Interviewer: The target is a Caulobacter MmcQ/YjbR family DNA-binding protein: MTEAELRALALSLPETLEVPHFPTASFRVRGKIYLTIGEGRDDTPAVLRLPAHIQEAVLQSDADTAESVGGYWGRMGWTRFFIERMENEKLADLVRLAWRQVAPKKLISGGAG

The starting nanobody, numbered sequentially along its chain, is: QVQLVETGGGLVQAGGSLRLSCAASGRTSGINFMAWFRQAPGTEREFVALISRGGETKYADSVKGRFVISRDNDKNMAYLQMNSLKSEDTAIYYCGAVSYWASDDYGNLGQWDYWGQGTQVTVSS

Backbone model:
Amino acid sequence: MTEAELRALALSLPETLEVPHFPTASFRVRGKIYLTIGEGRDDTPAVLRLPAHIQEAVLQSDADTAESVGGYWGRMGWTRFFIERMENEKLADLVRLAWRQVAPKKLISGGAG
Amino acid sequence: QVQLVETGGGLVQAGGSLRLSCAASGRTSGINFMAWFRQAPGTEREFVALISRGGETKYADSVKGRFVISRDNDKNMAYLQMNSLKSEDTAIYYCGAVSYWASDDYGNLGQWDYWGQGTQVTVSS
Repeated sequence: MTEAELRALALSLPETLEVPHFPTASFRVRGKIYLTIGEGRDDTPAVLRLPAHIQEAVLQSDADTAESVGGYWGRMGWTRFFIERMENEKLADLVRLAWRQVAPKKLISGGAG
Repeated sequence: QVQLVETGGGLVQAGGSLRLSCAASGRTSGINFMAWFRQAPGTEREFVALISRGGETKYADSVKGRFVISRDNDKNMAYLQMNSLKSEDTAIYYCGAVSYWASDDYGNLGQWDYWGQGTQVTVSS
């Protein structure tokens, strides 16, 4: 998935707004960040906030395409992705999971994915 | 895994200048932000300035126009040029570093991964 495709996917999710987040672009629902793009690295342009059990599974199964950001934020589930190395549908599912972490329950109550 | 060492502190007269240096060693390739904080006696450690790997900067309002942060990524160094120093700038200055940041509040000390030992700056009136 390209950076432009990732941005388009995020902006398609309910109530997602793109907000500058020095030095990155952030994608938020009601002020809560779930995705940042543009860390200044050529091969890891995106970071997602994941539930702890999902982060653990991804780091085990996709170690060549994903890594923890480390430190405090890494322990809180923030995970860096080499988005052009990962299969598009898998990354899209992870973006939706990150969005669900911050979305109001009314937006997710119908099993929307 | 990352060590930070500050140098350049000392005694200086009000209106004078001082340059602090922070040397990073160890696993430095993952460091995105380097920052300066300061702590005066009886106060909490407070944010002064930060700089990203790409050179983008932020400053506390109290130091804007007087202090300049810079870095040399090849040498793993950050610098704080302090001009027009005032007695209220007297503090221990700490270098901080972190690999990623997902908050609008850079002053949350527990979210910074690495700290130096600090260097004393004393501004005499």

How does it sit?

Designer: Binder Tyr100, in CDR3, lies against target Val47, Val69, Trp73 and Trp78 and hydrogen-bonds to target Thr36. Binder Asp104 pairs with target Arg28, while CDR1 and CDR2 gather around the target's Phe22–Pro23 loop. Every structure and binding change here is computed, not measured.

Interviewer: Does L50M/Y100L/D113Y make it stickier?

Designer: No, far less sticky by prediction, with no reliable pose. Leucine cannot make binder Tyr100's hydrogen bond, but any of the three swaps could be responsible.

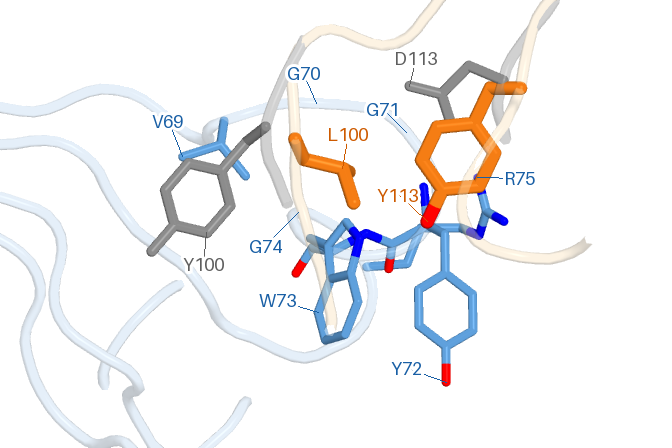
Y100L and D113Y near target Val69, Tyr72 and Trp73, with old side chains gray, new ones orange and target residues blue. In every panel, a dashed line is a polar contact in that particular model; the text follows the consensus of the predictions, so the two can differ.

Interviewer: Is S52N predicted to strengthen or weaken binding?

Designer: Strengthen it, so this becomes the working design. In CDR2, asparagine rests against target Phe22 as serine does, and binder Asp113 gains contact with target Gly71. The larger amide may fit more snugly, though the contacts leave that open.

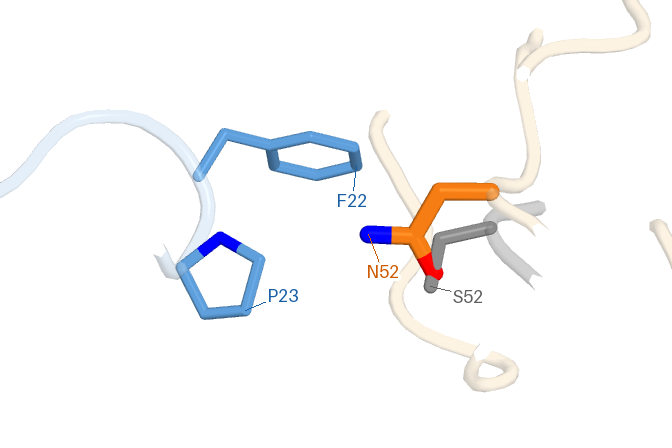
S52N beside target Phe22 and Pro23.

Interviewer: Is E56R/Y100F/D113T bad news for binding?

Designer: Yes, predicted binding drops. Binder Arg56 keeps the loop contacts. Phe100 preserves the packing but lacks the hydroxyl that bonds to target Thr36, and binder Thr113 loses the bond to target Tyr72's backbone. Either loss could matter.

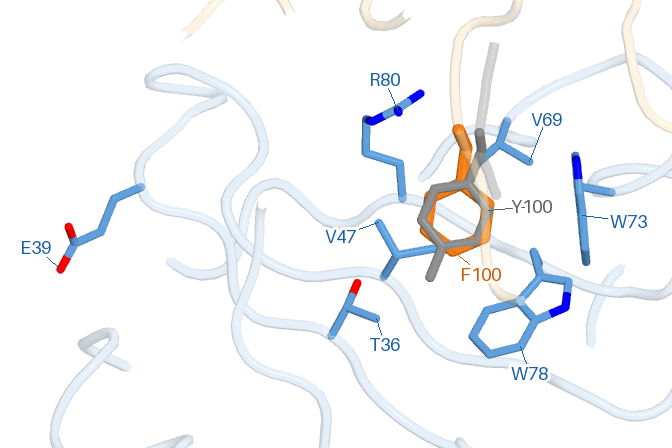
Y100F among target Thr36, Val47, Val69, Trp73 and Trp78.

Interviewer: Is F33L/N52S/Q111P worth pursuing?

Designer: No, predicted binding is far worse, and the pose is uncertain. It undoes the helpful Asn52 swap, and proline may distort CDR3 where binder Gln111 meets target Tyr72 and Trp73.

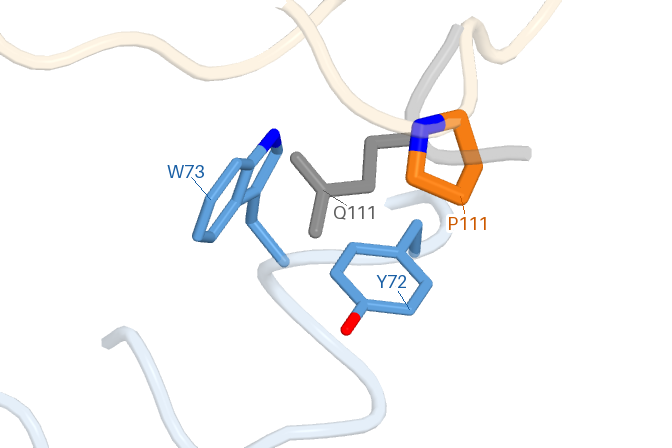
Q111P beside target Tyr72 and Trp73.

Interviewer: Good or bad for binding: S103D?

Designer: Neither, by prediction. Serine and aspartate both lean on target Trp73, and the added charge finds no partner.

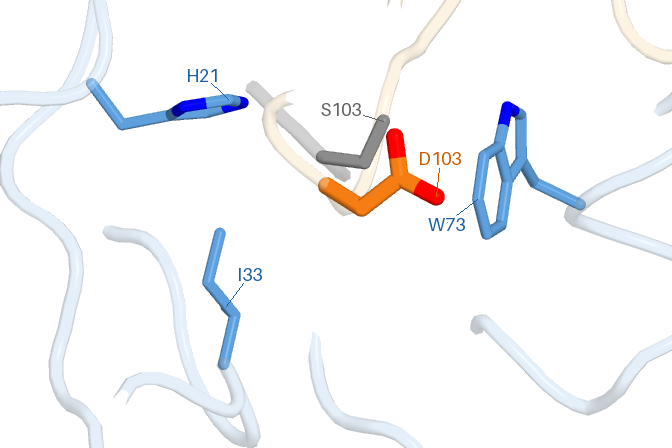
S103D near target His21, Ile33 and Trp73.

Interviewer: Does N32S/F33L/E56R make the working design stickier?

Designer: No, about equally sticky in the prediction. Binder Leu33 only grazes target Phe22, and binder Arg56 loses target Pro23. A new hydrogen bond from binder Tyr106 to that loop's backbone may compensate.

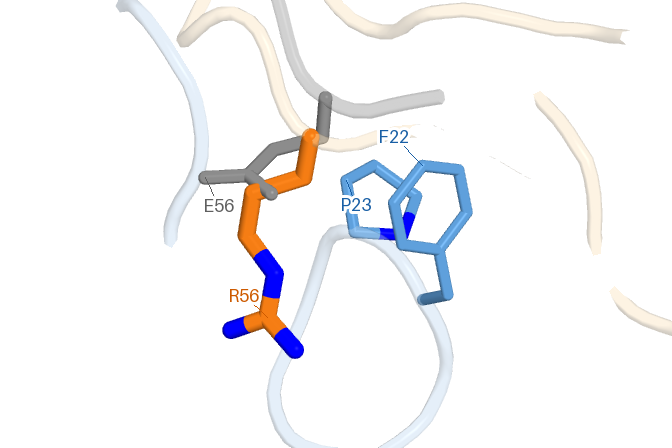
E56R beside target Phe22 and Pro23.

Interviewer: Is G30K/S103D/Q111R predicted to strengthen or weaken binding?

Designer: Strengthen it, and all three carry forward. Binder Lys30 has no stable contact, Asp103 stays on target Trp73, and binder Arg111 replaces glutamine against target Tyr72 and Trp73. Binder Asn52 gains a bond to target Phe22's backbone. Arginine's flat, charged tip suits aromatic rings, but its contribution isn't isolated.

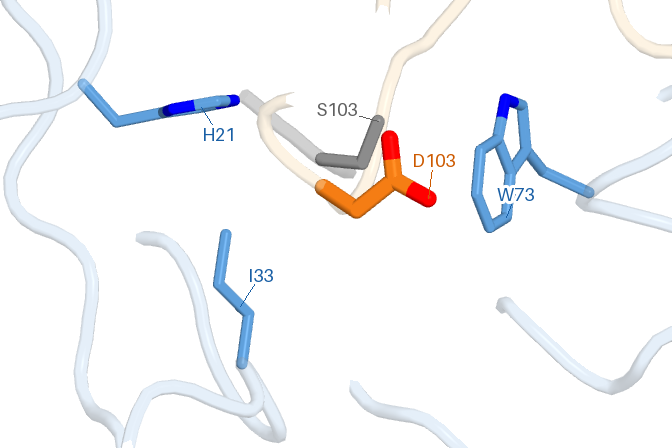
S103D with target His21, Ile33 and Trp73.

Interviewer: Is L50K/D104G/R111K bad news?

Designer: Yes, very bad in the prediction, leaving no dependable pose. Glycine removes the salt bridge to target Arg28, and binder Lys50 puts a charge where leucine meets target Phe22. Both are plausible costs.

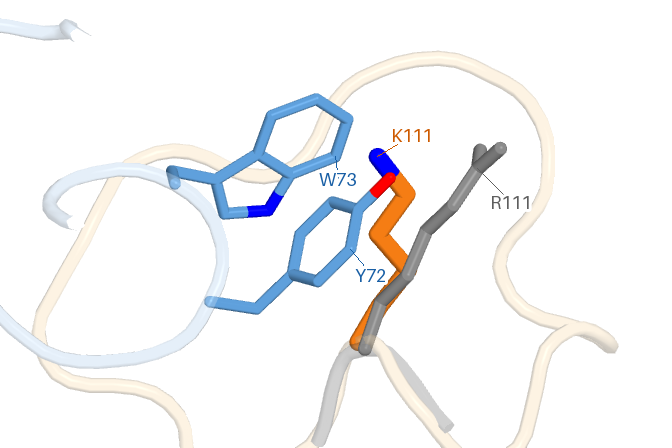
R111K beside target Tyr72 and Trp73.

Interviewer: Is E56N worth pursuing?

Designer: Not for binding, which is predicted to stay about level. Asparagine touches target Phe22 and Pro23 just as glutamate does, suggesting that the charge is dispensable.

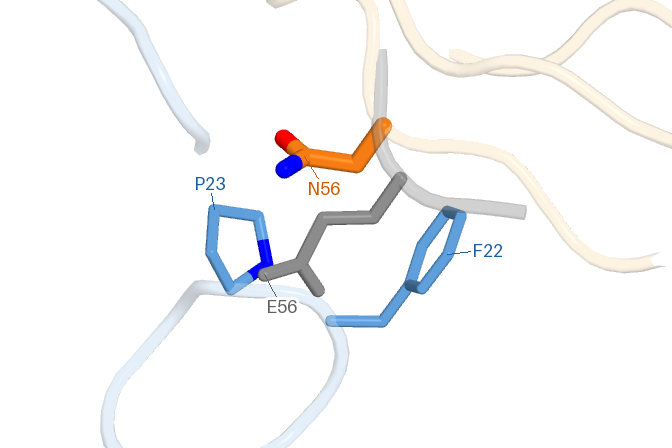
E56N next to target Phe22 and Pro23.

Interviewer: Good or bad: Y100V/A102Y/R111Y?

Designer: Predicted to be very bad. Binder Val100 no longer reaches target Thr36, Val47 or Trp78. Binder Tyr102 touches all three, and Tyr111 keeps arginine's contacts, yet binder Asn52 and Ser99 lose their bonds to the target backbone. Moving the ring apparently doesn't reproduce the fit.

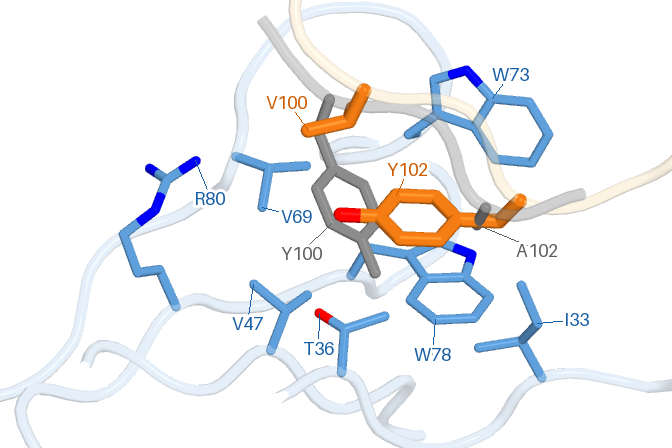
Y100V and A102Y among target Thr36, Val47, Trp73 and Trp78.

Interviewer: Does R27I make it stickier?

Designer: No, predicted stickiness is about equal. Neither side chain at this CDR1 position makes lasting contact with the target.

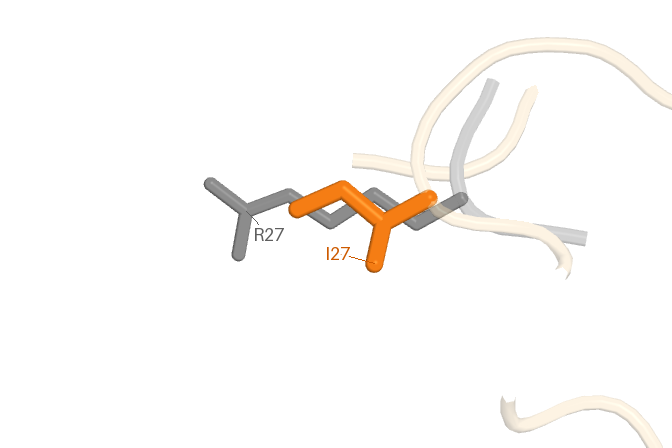
R27I, with no target residue close enough to draw.

Interviewer: Is F33L/R53Y/V98N predicted to strengthen or weaken binding?

Designer: Strengthen it, giving a new working design. Binder Leu33 stays on target Phe22, and binder Asn98 brushes target Trp73. Binder Tyr53 lies against target Arg41, whereas the old arginine has no steady partner, and the backbones of binder Ser29 and Ile31 now bond to Arg41 too. A ring plausibly suits that positive residue better than a like charge, though three swaps share the result.

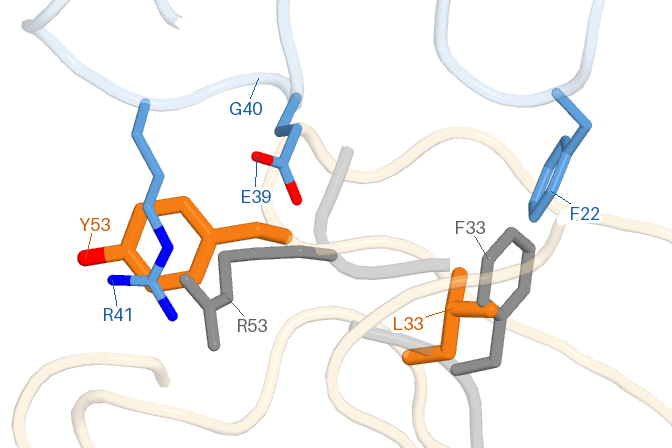
R53Y and F33L with target Phe22, Glu39 and Arg41.

Interviewer: Is A102W/D104E/R111H bad news?

Designer: Yes, predicted binding falls sharply, and no pose is convincing. Tryptophan may crowd the spot where binder Ala102 meets target Trp73 and Trp78, and the longer glutamate may misalign the pairing with target Arg28.

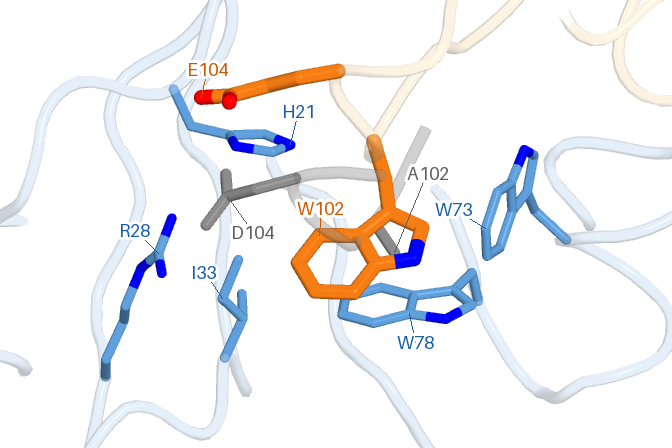
A102W and D104E near target Arg28, Trp73 and Trp78.

Interviewer: Is E56K/Y100W/D113R worth pursuing?

Designer: No, it is predicted to bind far worse, without a settled pose. Tryptophan may not fit binder Tyr100's site, and arginine replaces the aspartate that bonds to target Tyr72's backbone.

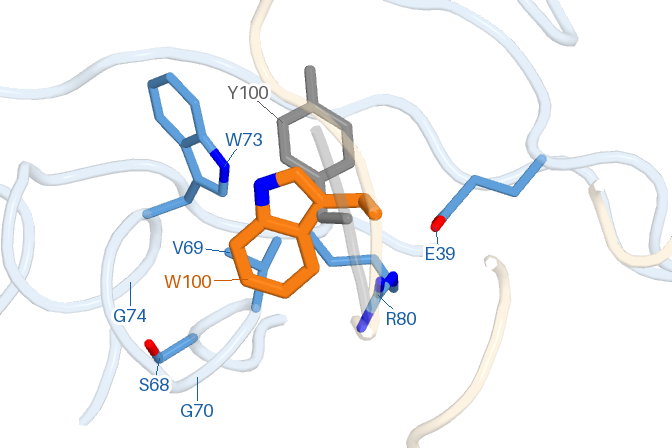
Y100W near target Val69, Trp73 and Arg80.

Interviewer: Good or bad: L50V/Y53D/W101L?

Designer: Very bad, by prediction. Binder Val50 and Leu101 keep their predecessors' partners, though with less bulk. Binder Asp53 loses target Arg41, and the CDR1 backbone bonds to it vanish too. Opposite charge alone seems a poor substitute for the ring.

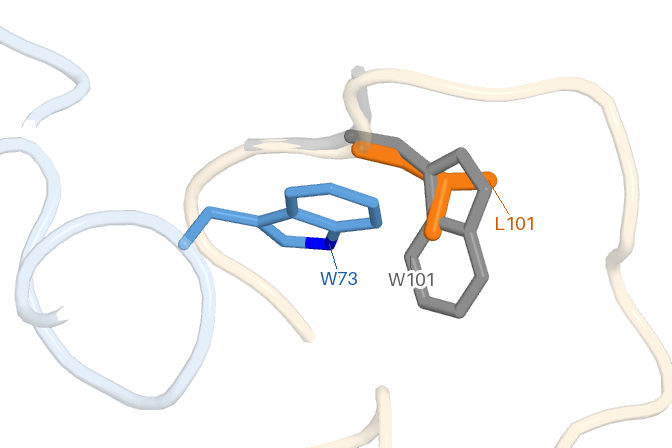
W101L beside target Trp73.

Interviewer: Does Y53S/D104S/Y106S make it stickier?

Designer: No, much less sticky as modelled, with no trustworthy pose. The serines remove the ring on target Arg41, the charge facing target Arg28 and a light touch on target His21 and Phe22.

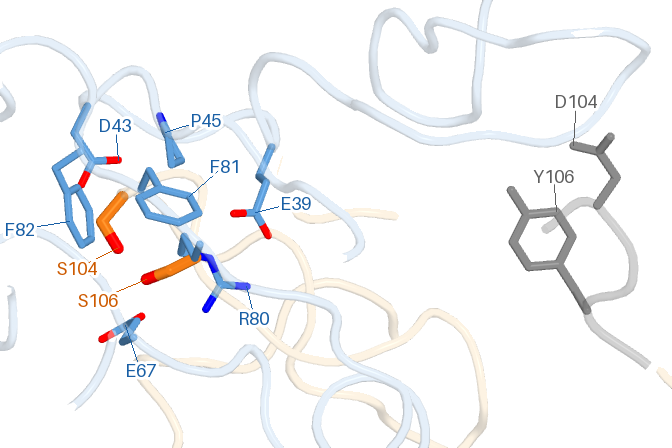
Y106S and D104S, drawn with target Glu39, Glu67 and Arg80.

Interviewer: Is L50Q/Y53H/A102I predicted to strengthen or weaken binding?

Designer: Weaken it greatly. Binder Gln50 loses target Phe22, as do binder Leu33 and Lys58, and His53 loses target Arg41. Binder Ile102 adds contact with target Ile33, apparently too little to compensate.

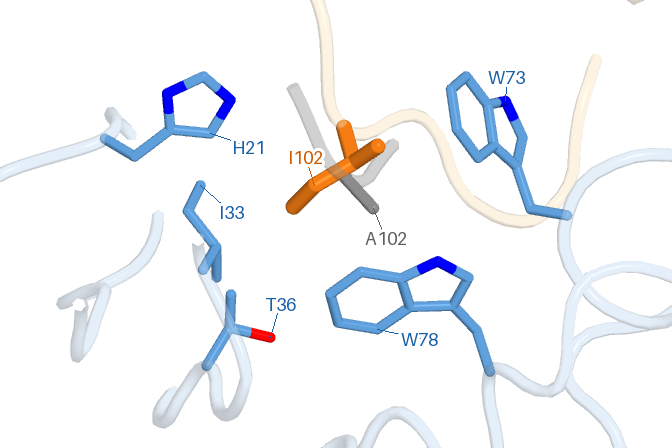
A102I among target Ile33, Trp73 and Trp78.

Interviewer: Is N32R/N98G/Y100R bad news?

Designer: Yes, the predicted loss is large and the pose unresolved. The swaps replace binder Asn32, which now bonds to target Glu39, and put a charge in binder Tyr100's largely nonpolar site, where it would probably be costly.

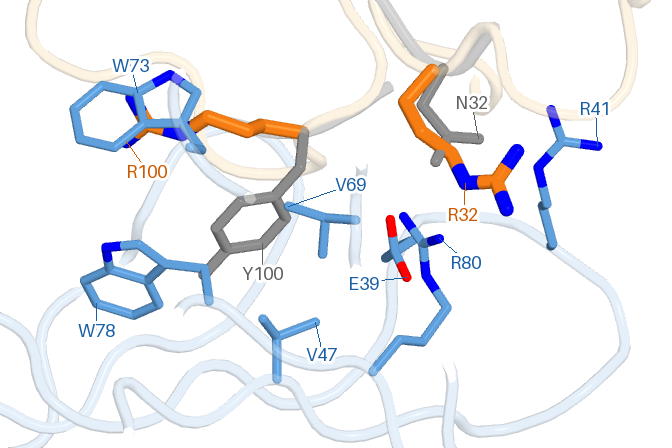
Y100R and N32R near target Glu39, Val47, Trp73 and Trp78.

Interviewer: Which design comes out best?

Designer: The one carrying G30K/F33L/S52N/R53Y/V98N/S103D/Q111R. It is predicted to bind far better than the start, with a confident interface in which binder Lys30 also pairs with target Glu67. Its sequence is: QVQLVETGGGLVQAGGSLRLSCAASGRTSKINLMAWFRQAPGTEREFVALINYGGETKYADSVKGRFVISRDNDKNMAYLQMNSLKSEDTAIYYCGANSYWADDDYGNLGRWDYWGQGTQVTVSS

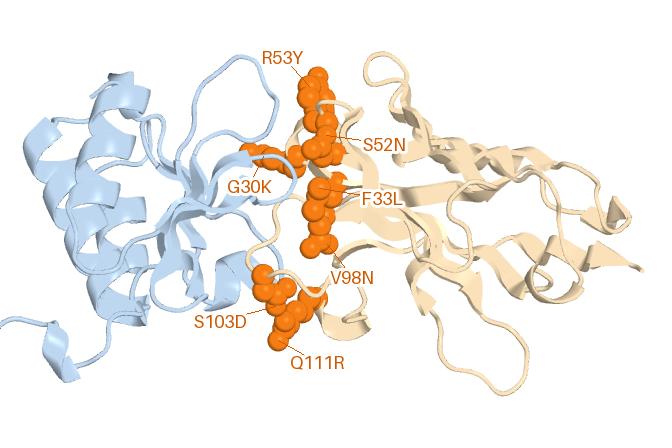
The final complex, target pale blue and binder pale orange, with side chains that differ from the start as orange spheres.

Interviewer: What does this target want from a binder?

Designer: The predictions favor tyrosine at binder position 100, combining nonpolar packing with a hydrogen bond to target Thr36. Around target Trp73, they favor binder Trp101, a small Ala102 and Arg111. Binder Asp104 supplies the charge for target Arg28, and binder Asp113 bonds to target Tyr72's backbone. Target Phe22 suits nonpolar side chains at binder 33 and 50, with asparagine at 52, while target Arg41 suits tyrosine at binder 53. Binder positions 27, 56 and 103 tolerate the single swaps tried.

The predictions discourage replacing binder Tyr100 or Asp104, enlarging Ala102, or making position 50 polar. Those changes all come bundled with others, so each warning is an inference.